The target is a peptidase S24/S26A/S26B/S26C domain-containing protein from the cyanobacterial order Synechococcales, or possibly one domain of it. The site combines a short helix, neighbouring loops and a largely hydrophobic set of strands, with a few charged residues among them.

Target sequence: MPEALPSHAPRTGAAIDLQRLLIPDPARTVLLRVGGDSMVGAGIHHGDLVVVERHPTPRDGQLVVARLADGFTLKRLRRQDQRWLLVAAHPAYPTLALGEGELWGVVTHAIRSFSP

The binder is a 125-residue nanobody, which starts as: EVQLVESGGGVVQPGGSLRLSCAASGFTADLAFDYWYRQAAGIERELIAYILLNVITGYVDSVKGRFTISRDNSENTMYLQMNSLRAEDTGLYYCARLDVLDLSGVRLGPNNLHWGQGTLVTVSS

The two are predicted to dock like this:
Amino acid sequence: MPEALPSHAPRTGAAIDLQRLLIPDPARTVLLRVGGDSMVGAGIHHGDLVVVERHPTPRDGQLVVARLADGFTLKRLRRQDQRWLLVAAHPAYPTLALGEGELWGVVTHAIRSFSP
Amino acid sequence: EVQLVESGGGVVQPGGSLRLSCAASGFTADLAFDYWYRQAAGIERELIAYILLNVITGYVDSVKGRFTISRDNSENTMYLQMNSLRAEDTGLYYCARLDVLDLSGVRLGPNNLHWGQGTLVTVSS
Repeated sequence: MPEALPSHAPRTGAAIDLQRLLIPDPARTVLLRVGGDSMVGAGIHHGDLVVVERHPTPRDGQLVVARLADGFTLKRLRRQDQRWLLVAAHPAYPTLALGEGELWGVVTHAIRSFSP
Repeated sequence: EVQLVESGGGVVQPGGSLRLSCAASGFTADLAFDYWYRQAAGIERELIAYILLNVITGYVDSVKGRFTISRDNSENTMYLQMNSLRAEDTGLYYCARLDVLDLSGVRLGPNNLHWGQGTLVTVSS
């Protein structure tokens, strides 16, 4: 009976489809090179490549790219009292209010390459 | 200004081979996410092959074992070697690239995936 099928997510003997895992919708995806260290506490370092999904539905706790008056920033999105805050994962950086800024994208993956 | 230019399309008999090229210019990334798409008449474009970070390749089932994607970083050119061609492989072949952007001073247009103009492959007797 086909109704008793094994898991549709084969874990043994199947190749991982990194394209589908990392970039399910290339038309809504941007790759960004990270500058700075404000998110090292979230494991994102200077020089990392981050996968960013454009036009996000914002949710509390997401890592986001926000467009502010003075440029783009990478932060954790936090909900507080009907406002969105941008929180760094580094003690030297202040929490910012999103204000009139734009939630430009949500970070879904970070990729770090190590050269031998 | 970034640009992708395909070449190498043509007319070939079933069972034949073609090698497509996609020359990239204006991109500054040392690593890339590169794709080949194709579009048959009356059908939406379909992804057929990819090479991520110059290392990780993948293919849709209909071309596995027949098509090979590769990249020459010194020439900033991606290739698609197409063997054992079939009539259903006829179509416009597009290369595409996800650009890697720097957070400082970035201007972003409405399109995140950059496209070439396409090269026609016709498989017929």

Numbering runs sequentially along each chain, not by an antibody scheme. All structures and binding effects here are computed predictions, and none has been measured.

We begin with F33Y/L52F/L103N. In the starting design, our initial reference, F33 rests on target I23 and L31, L52 on target L18 and Q19, and L103 on target L32 and F72. The change sharply decreases predicted affinity. No reliable pose emerges, though adding polarity at two hydrophobic contacts is a plausible cost.

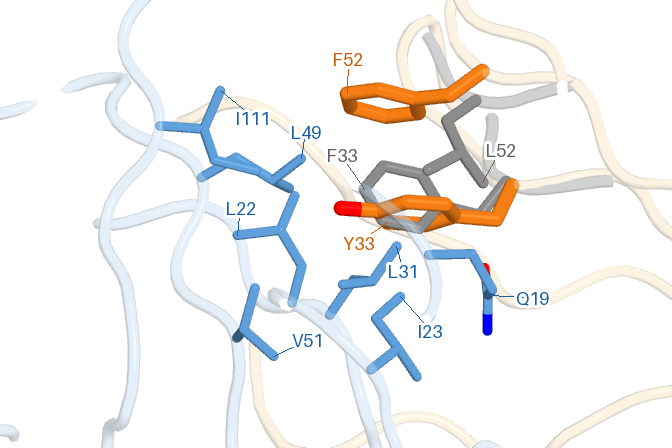
F33Y and L52F on the reference pose, with old side chains gray, new ones orange and target residues, including Q19, I23 and L31, blue. The close-ups each come from a single predicted structure, whose polar contacts are dashed; the text follows the consensus of the predictions, so the two can differ.

In D30E/Y50W/N112D, the original D30 has no stable partner, Y50 hydrogen-bonds to target D17 and leans on Q19, and N112 meets target V30. This variant seems, in the model, to bind less strongly than the reference. Its placement is uncertain, but tryptophan lacks the hydroxyl that probably serves D17.

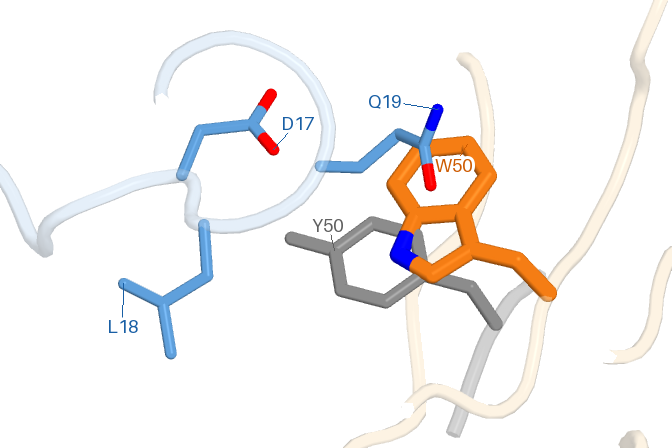
Y50W beside target D17, L18 and Q19.

Y35F/L53R/L101F alters all three CDRs. Y35 hydrogen-bonds to target Q19, L53 grazes target L49 and I111, and L101 covers target V30 and L32 while its backbone pairs with L31 and R33. Afterwards, the binder is expected to show a large loss in affinity. With no trustworthy pose, I can only suspect the missing hydroxyl or the charge beside a nonpolar patch.

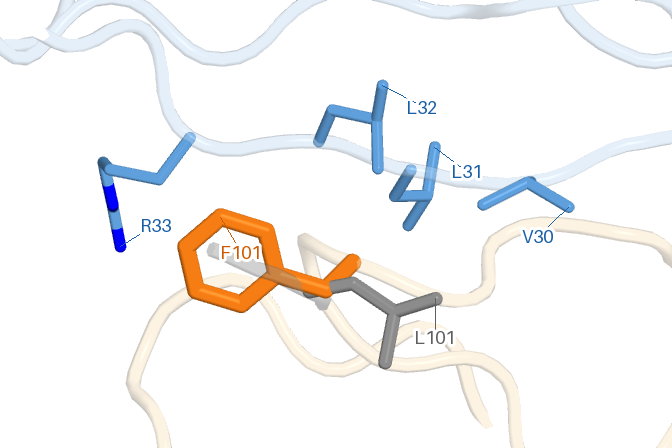
L101F on the reference pose, along target V30 to R33.

D30T/V100Y/L101E replaces the free D30, the strand-pairing L101, and V100, which sits against target L31 and L49. Predicted affinity stands far below that of the reference. The model settles on no clear pose; tyrosine may crowd the strand, and glutamate may suit its hydrophobic neighbours poorly.

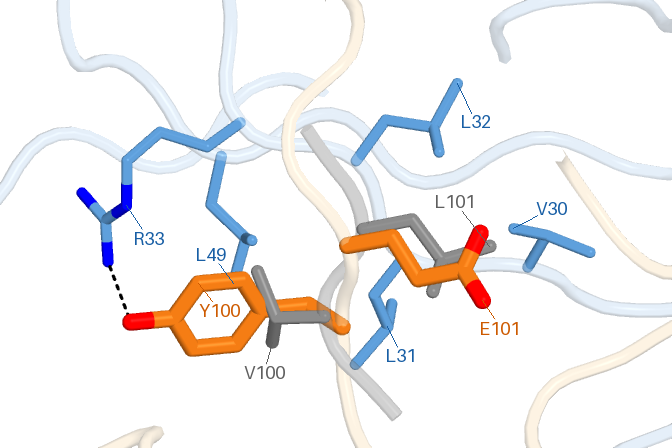
V100Y and L101E near target V30 to R33 and L49.

N112F is a single CDR3 replacement of the asparagine lying on target V30. The computed affinity it confers exceeds that of the reference. Phenylalanine keeps V30 and also reaches target W104, probably burying more nonpolar surface. This variant becomes the reference.

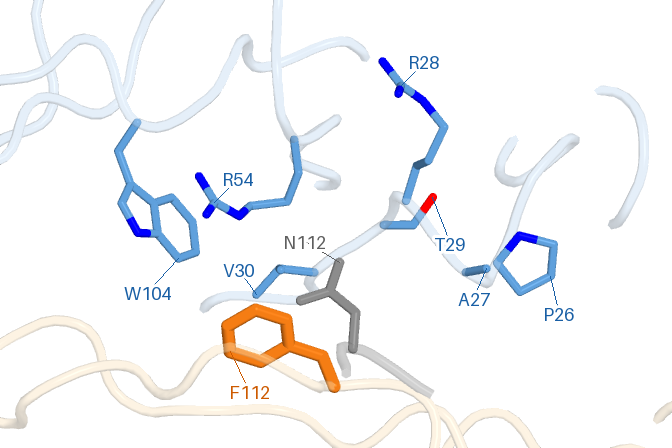
N112F with nearby target residues, including V30 and W104.

Y50S shortens the CDR2 tyrosine that engages target D17 and Q19. Here the prediction is weakened binding. Serine still touches Q19 but makes no hydrogen bond to D17, suggesting that a hydroxyl needs the ring's reach to be useful.

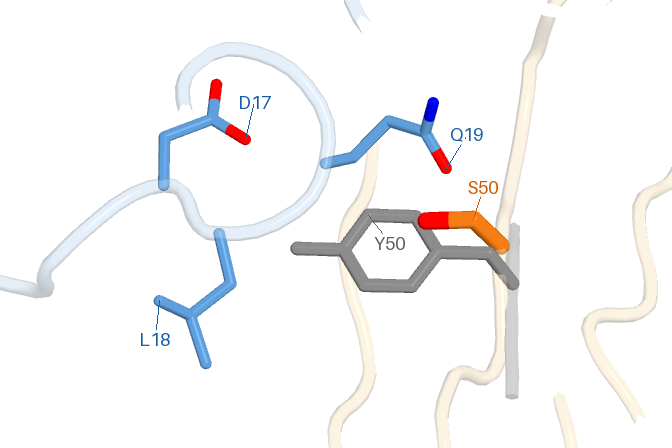
Y50S beside target D17, L18 and Q19.

Next comes V100I/R107L/L108F. In the reference, V100 contacts target L31, R33 and L49, R107 skims target F72, and L108 skims target F72 and W104. The change decreases predicted affinity. I100 loses R33, L107 has no lasting partner, and F108 finds target R67. Perhaps isoleucine fits the strand less neatly, although its effect is not isolated.

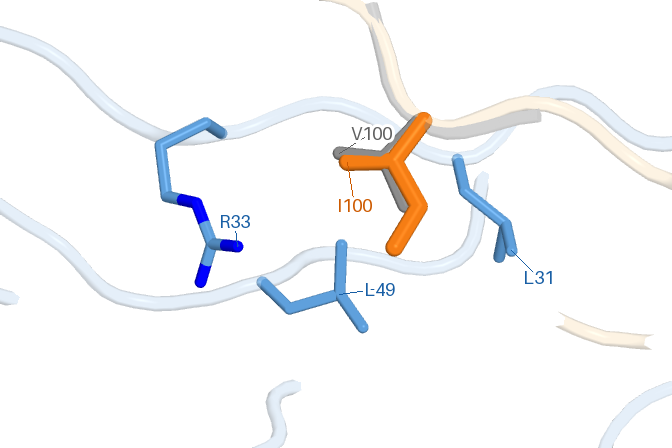
V100I among target L31, R33 and L49.

L52Q/F112I/L113I replaces the residues lying respectively on target L18 and Q19, V30 and W104, and P26 and A27. The modelled variant appears to bind far less strongly than the reference. Its contacts cannot be assigned, but giving up the ring at 112 and the nonpolar side chain at 52 could both hurt.

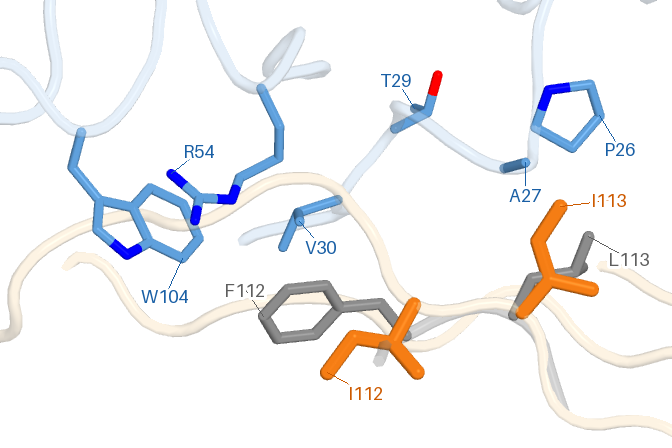
F112I and L113I on the reference pose, near target P26, A27, V30 and W104.

Y50R/L52Y/D102E changes two residues facing target D17, L18 and Q19, along with D102, which just brushes target R33. The binder is then expected to lose much of its affinity. There is no dependable pose; arginine could in principle pair with D17, but it may fit poorly beside an enlarged residue 52.

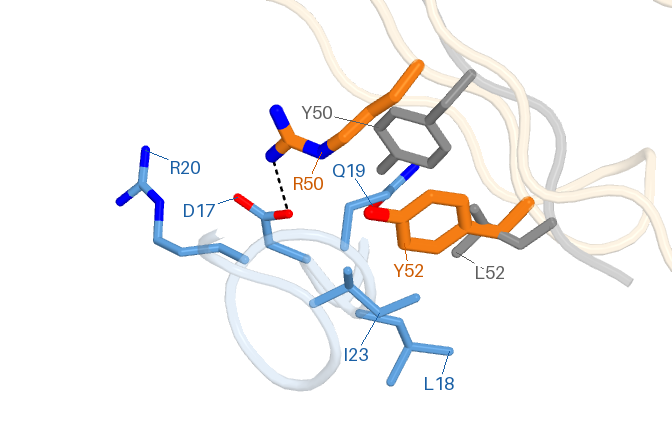
Y50R and L52Y facing target D17 to R20 and I23.

F33H/Y35F/Y50I involves the ring on target I23 and L31 and the tyrosines bonded to target Q19 and D17. Computed affinity stands far below the reference's. The pose is unresolved, but neither tyrosine's replacement can make a side-chain hydrogen bond, which likely contributes.

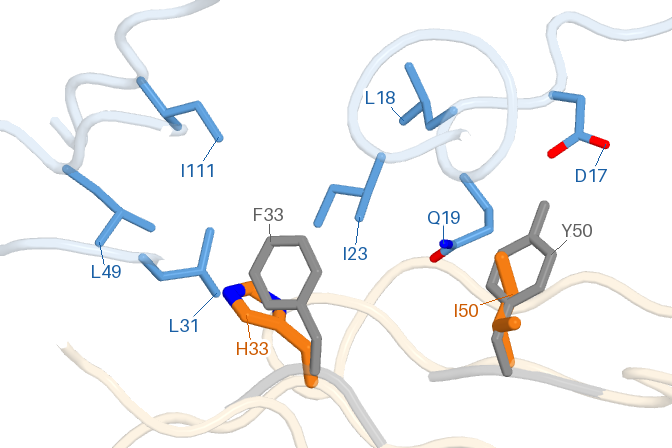
F33H and Y50I on the reference pose, near target D17, Q19, I23 and L31.

L108P/P110G/F112N lies within CDR3, where L108 lightly meets target F72 and W104, P110 has no regular contact, and F112 covers target V30 and W104. Its predicted affinity exceeds that of the reference. P108 now lies against target R67 and makes a backbone hydrogen bond to W104, G110 grazes target R54 and W104, and binder Y35 gains target P26. N112 retains only V30. Moving the proline may reshape the loop enough to outweigh the lost ring. All three replacements carry forward.

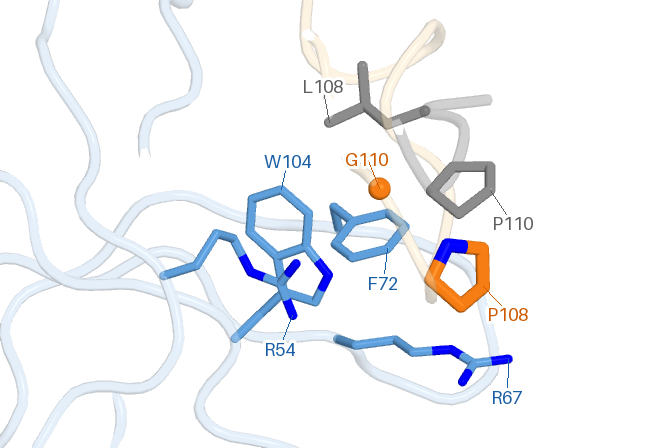
L108P and P110G near target R54, R67, F72 and W104, with the old binder laid onto the new pose.

S104K replaces a binder serine that has no consistent target contact. The prediction is essentially unchanged binding. Lysine finds no partner either, which probably explains the result, although binder Y35 slips off target P26. The reference stays as it is.

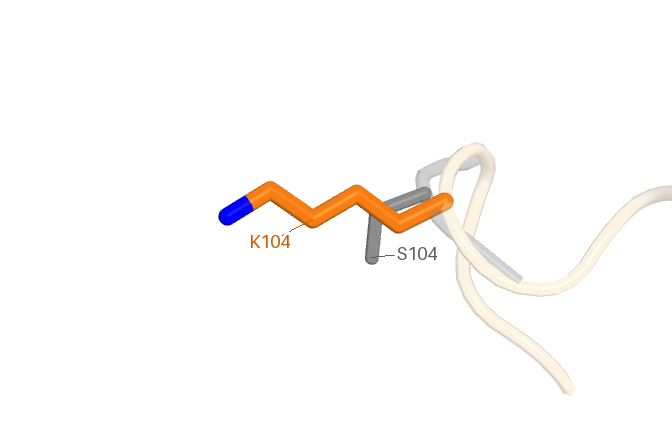
S104K, with no target residue close enough to be drawn.

L101H/S104K/N112F combines that replacement with changes at L101, whose backbone pairs with target L31 and R33, and N112, on target V30. Together they increase predicted affinity. H101 preserves the pairing, K104 remains free, and F112 regains target W104. Binder L103 adds a backbone hydrogen bond to target R33 and contact with V65, while Y35 loses target P26. The earlier single replacements point to F112 as a contributor, and the longer strand pairing may help too. This is the new reference.

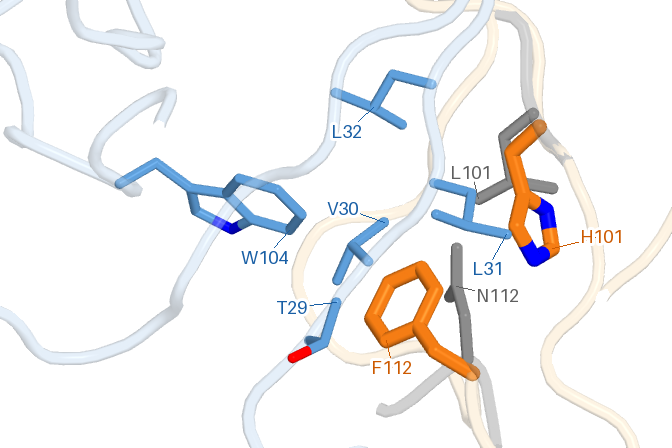
L101H and N112F with target T29 to L32 and W104.

In Y50R/L103Q/V106Y, the outgoing Y50 holds target D17 and Q19, L103 engages target R33, V65 and F72, and V106 nestles among target L32, F72 and W104. The variant is predicted to bind far less strongly than the reference. It cannot be placed with confidence; polarity and bulk in this hydrophobic patch may compound the loss of Y50.

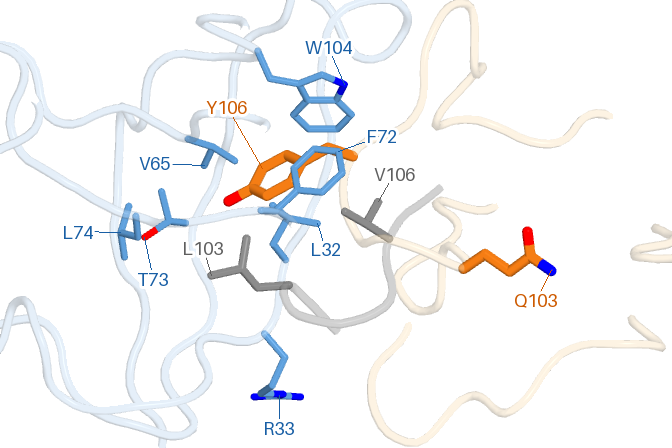
V106Y and L103Q on the reference pose, near target L32, V65, F72 and W104.

L53P replaces the leucine at the fringe of target L49 and I111. After it, the binder is expected to show a loss in affinity. Proline keeps no stable contact, so either that light touch matters or the constrained backbone disturbs CDR2.

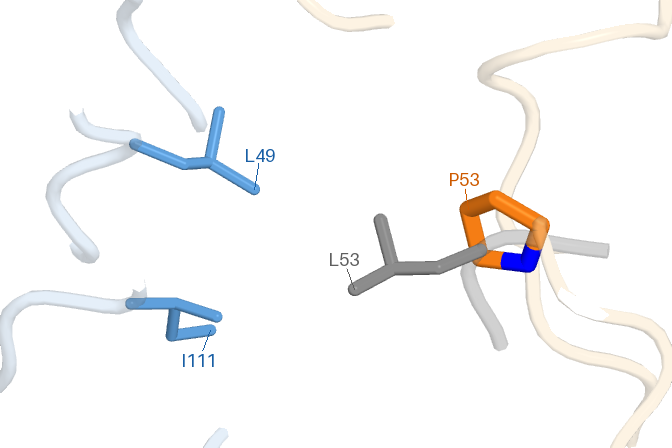
L53P opposite target L49 and I111.

Y50W/L103P/P108L revisits Y50, on target D17 and Q19, and L103, on target R33, V65 and F72. P108 meets target R67 and F72 and bonds through its backbone to W104. Modelled affinity stands far below that of the reference, and no convincing pose results. Proline at 103 has no amide hydrogen to offer a strand, and removing proline at 108 may loosen the loop.

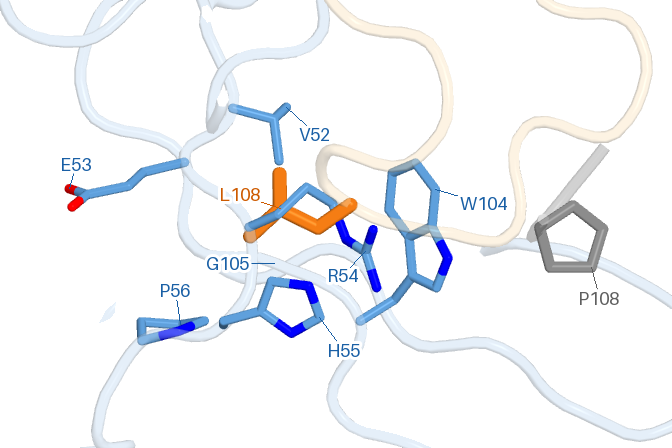
P108L on the reference pose, near target V52 to P56, W104 and G105.

L53I/L98Y/L113V exchanges three leucines: L53 near target L49 and I111, L98 against target I23, T29 and L31, and L113 on target P26 and A27. Its predicted affinity trails the reference's by a wide margin. The geometry is uncertain, but tyrosine may be too large for the space L98 fills.

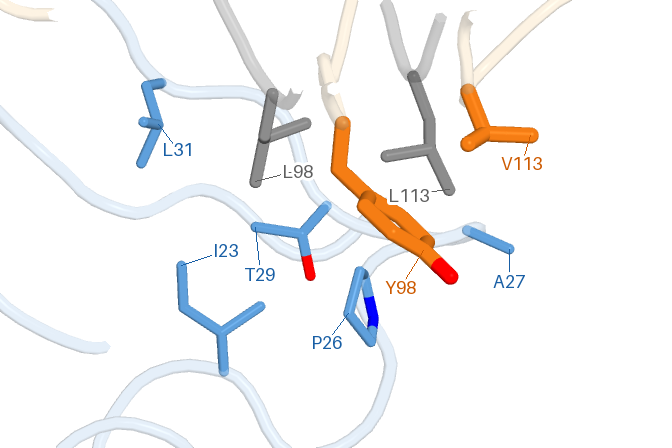
L98Y and L113V on the reference pose, with target I23, P26, A27, T29 and L31.

In L52I/N54G/D99P, the original L52 touches target L18, N54 has no persistent partner, and D99 only grazes target L31. The prediction is improved binding, and the variant becomes the reference. These three positions keep the same contacts, while binder Y35 regains target P26 and L103 loses target V65. The contacts do not explain the gain; glycine and proline might favor the bound loop shapes.

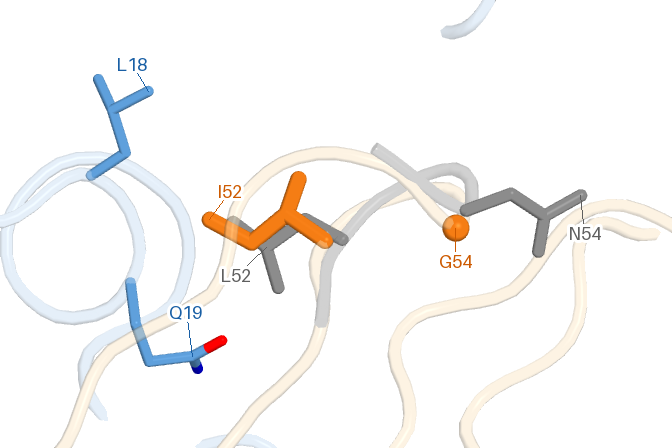
L52I and N54G near target L18 and Q19.

That variant is the best overall. It carries L52I/N54G/D99P/L101H/S104K/L108P/P110G/N112F, has a confidently modelled interface, and is predicted to bind far more strongly than the starting design.

Final sequence: EVQLVESGGGVVQPGGSLRLSCAASGFTADLAFDYWYRQAAGIERELIAYIILGVITGYVDSVKGRFTISRDNSENTMYLQMNSLRAEDTGLYYCARLPVHDLKGVRPGGNFLHWGQGTLVTVSS

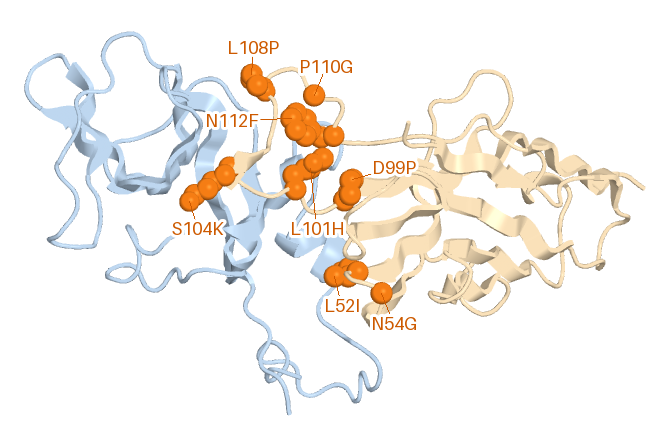
The final complex, with the target pale blue, the binder pale orange and side chains that differ from the start as orange spheres.

Around the target's helix, the predictions favor binder tyrosines at 35 and 50, hydrogen-bonded to target Q19 and D17. Nonpolar packing surrounds them: I52 and I56 on target L18, F33 and L98 on target I23 and L31, and L53 on target L49 and I111. Along the strands, they favor a CDR3 whose backbone at 101 and 103 pairs with target L31 and R33, with aliphatic side chains at 100, 103 and 106. P108 against target R67 and F72, and L113 against target P26 and A27, complete the surface, together with F112 across target V30 and W104, the only gain shown by a single replacement.

The predictions argue against serine at 50 and proline at 53, each unfavorable alone. Less directly, because the replacements came in groups, they discourage removing the hydroxyl at 35, enlarging 98, 100 or 106, and making 33, 52 or 103 more polar.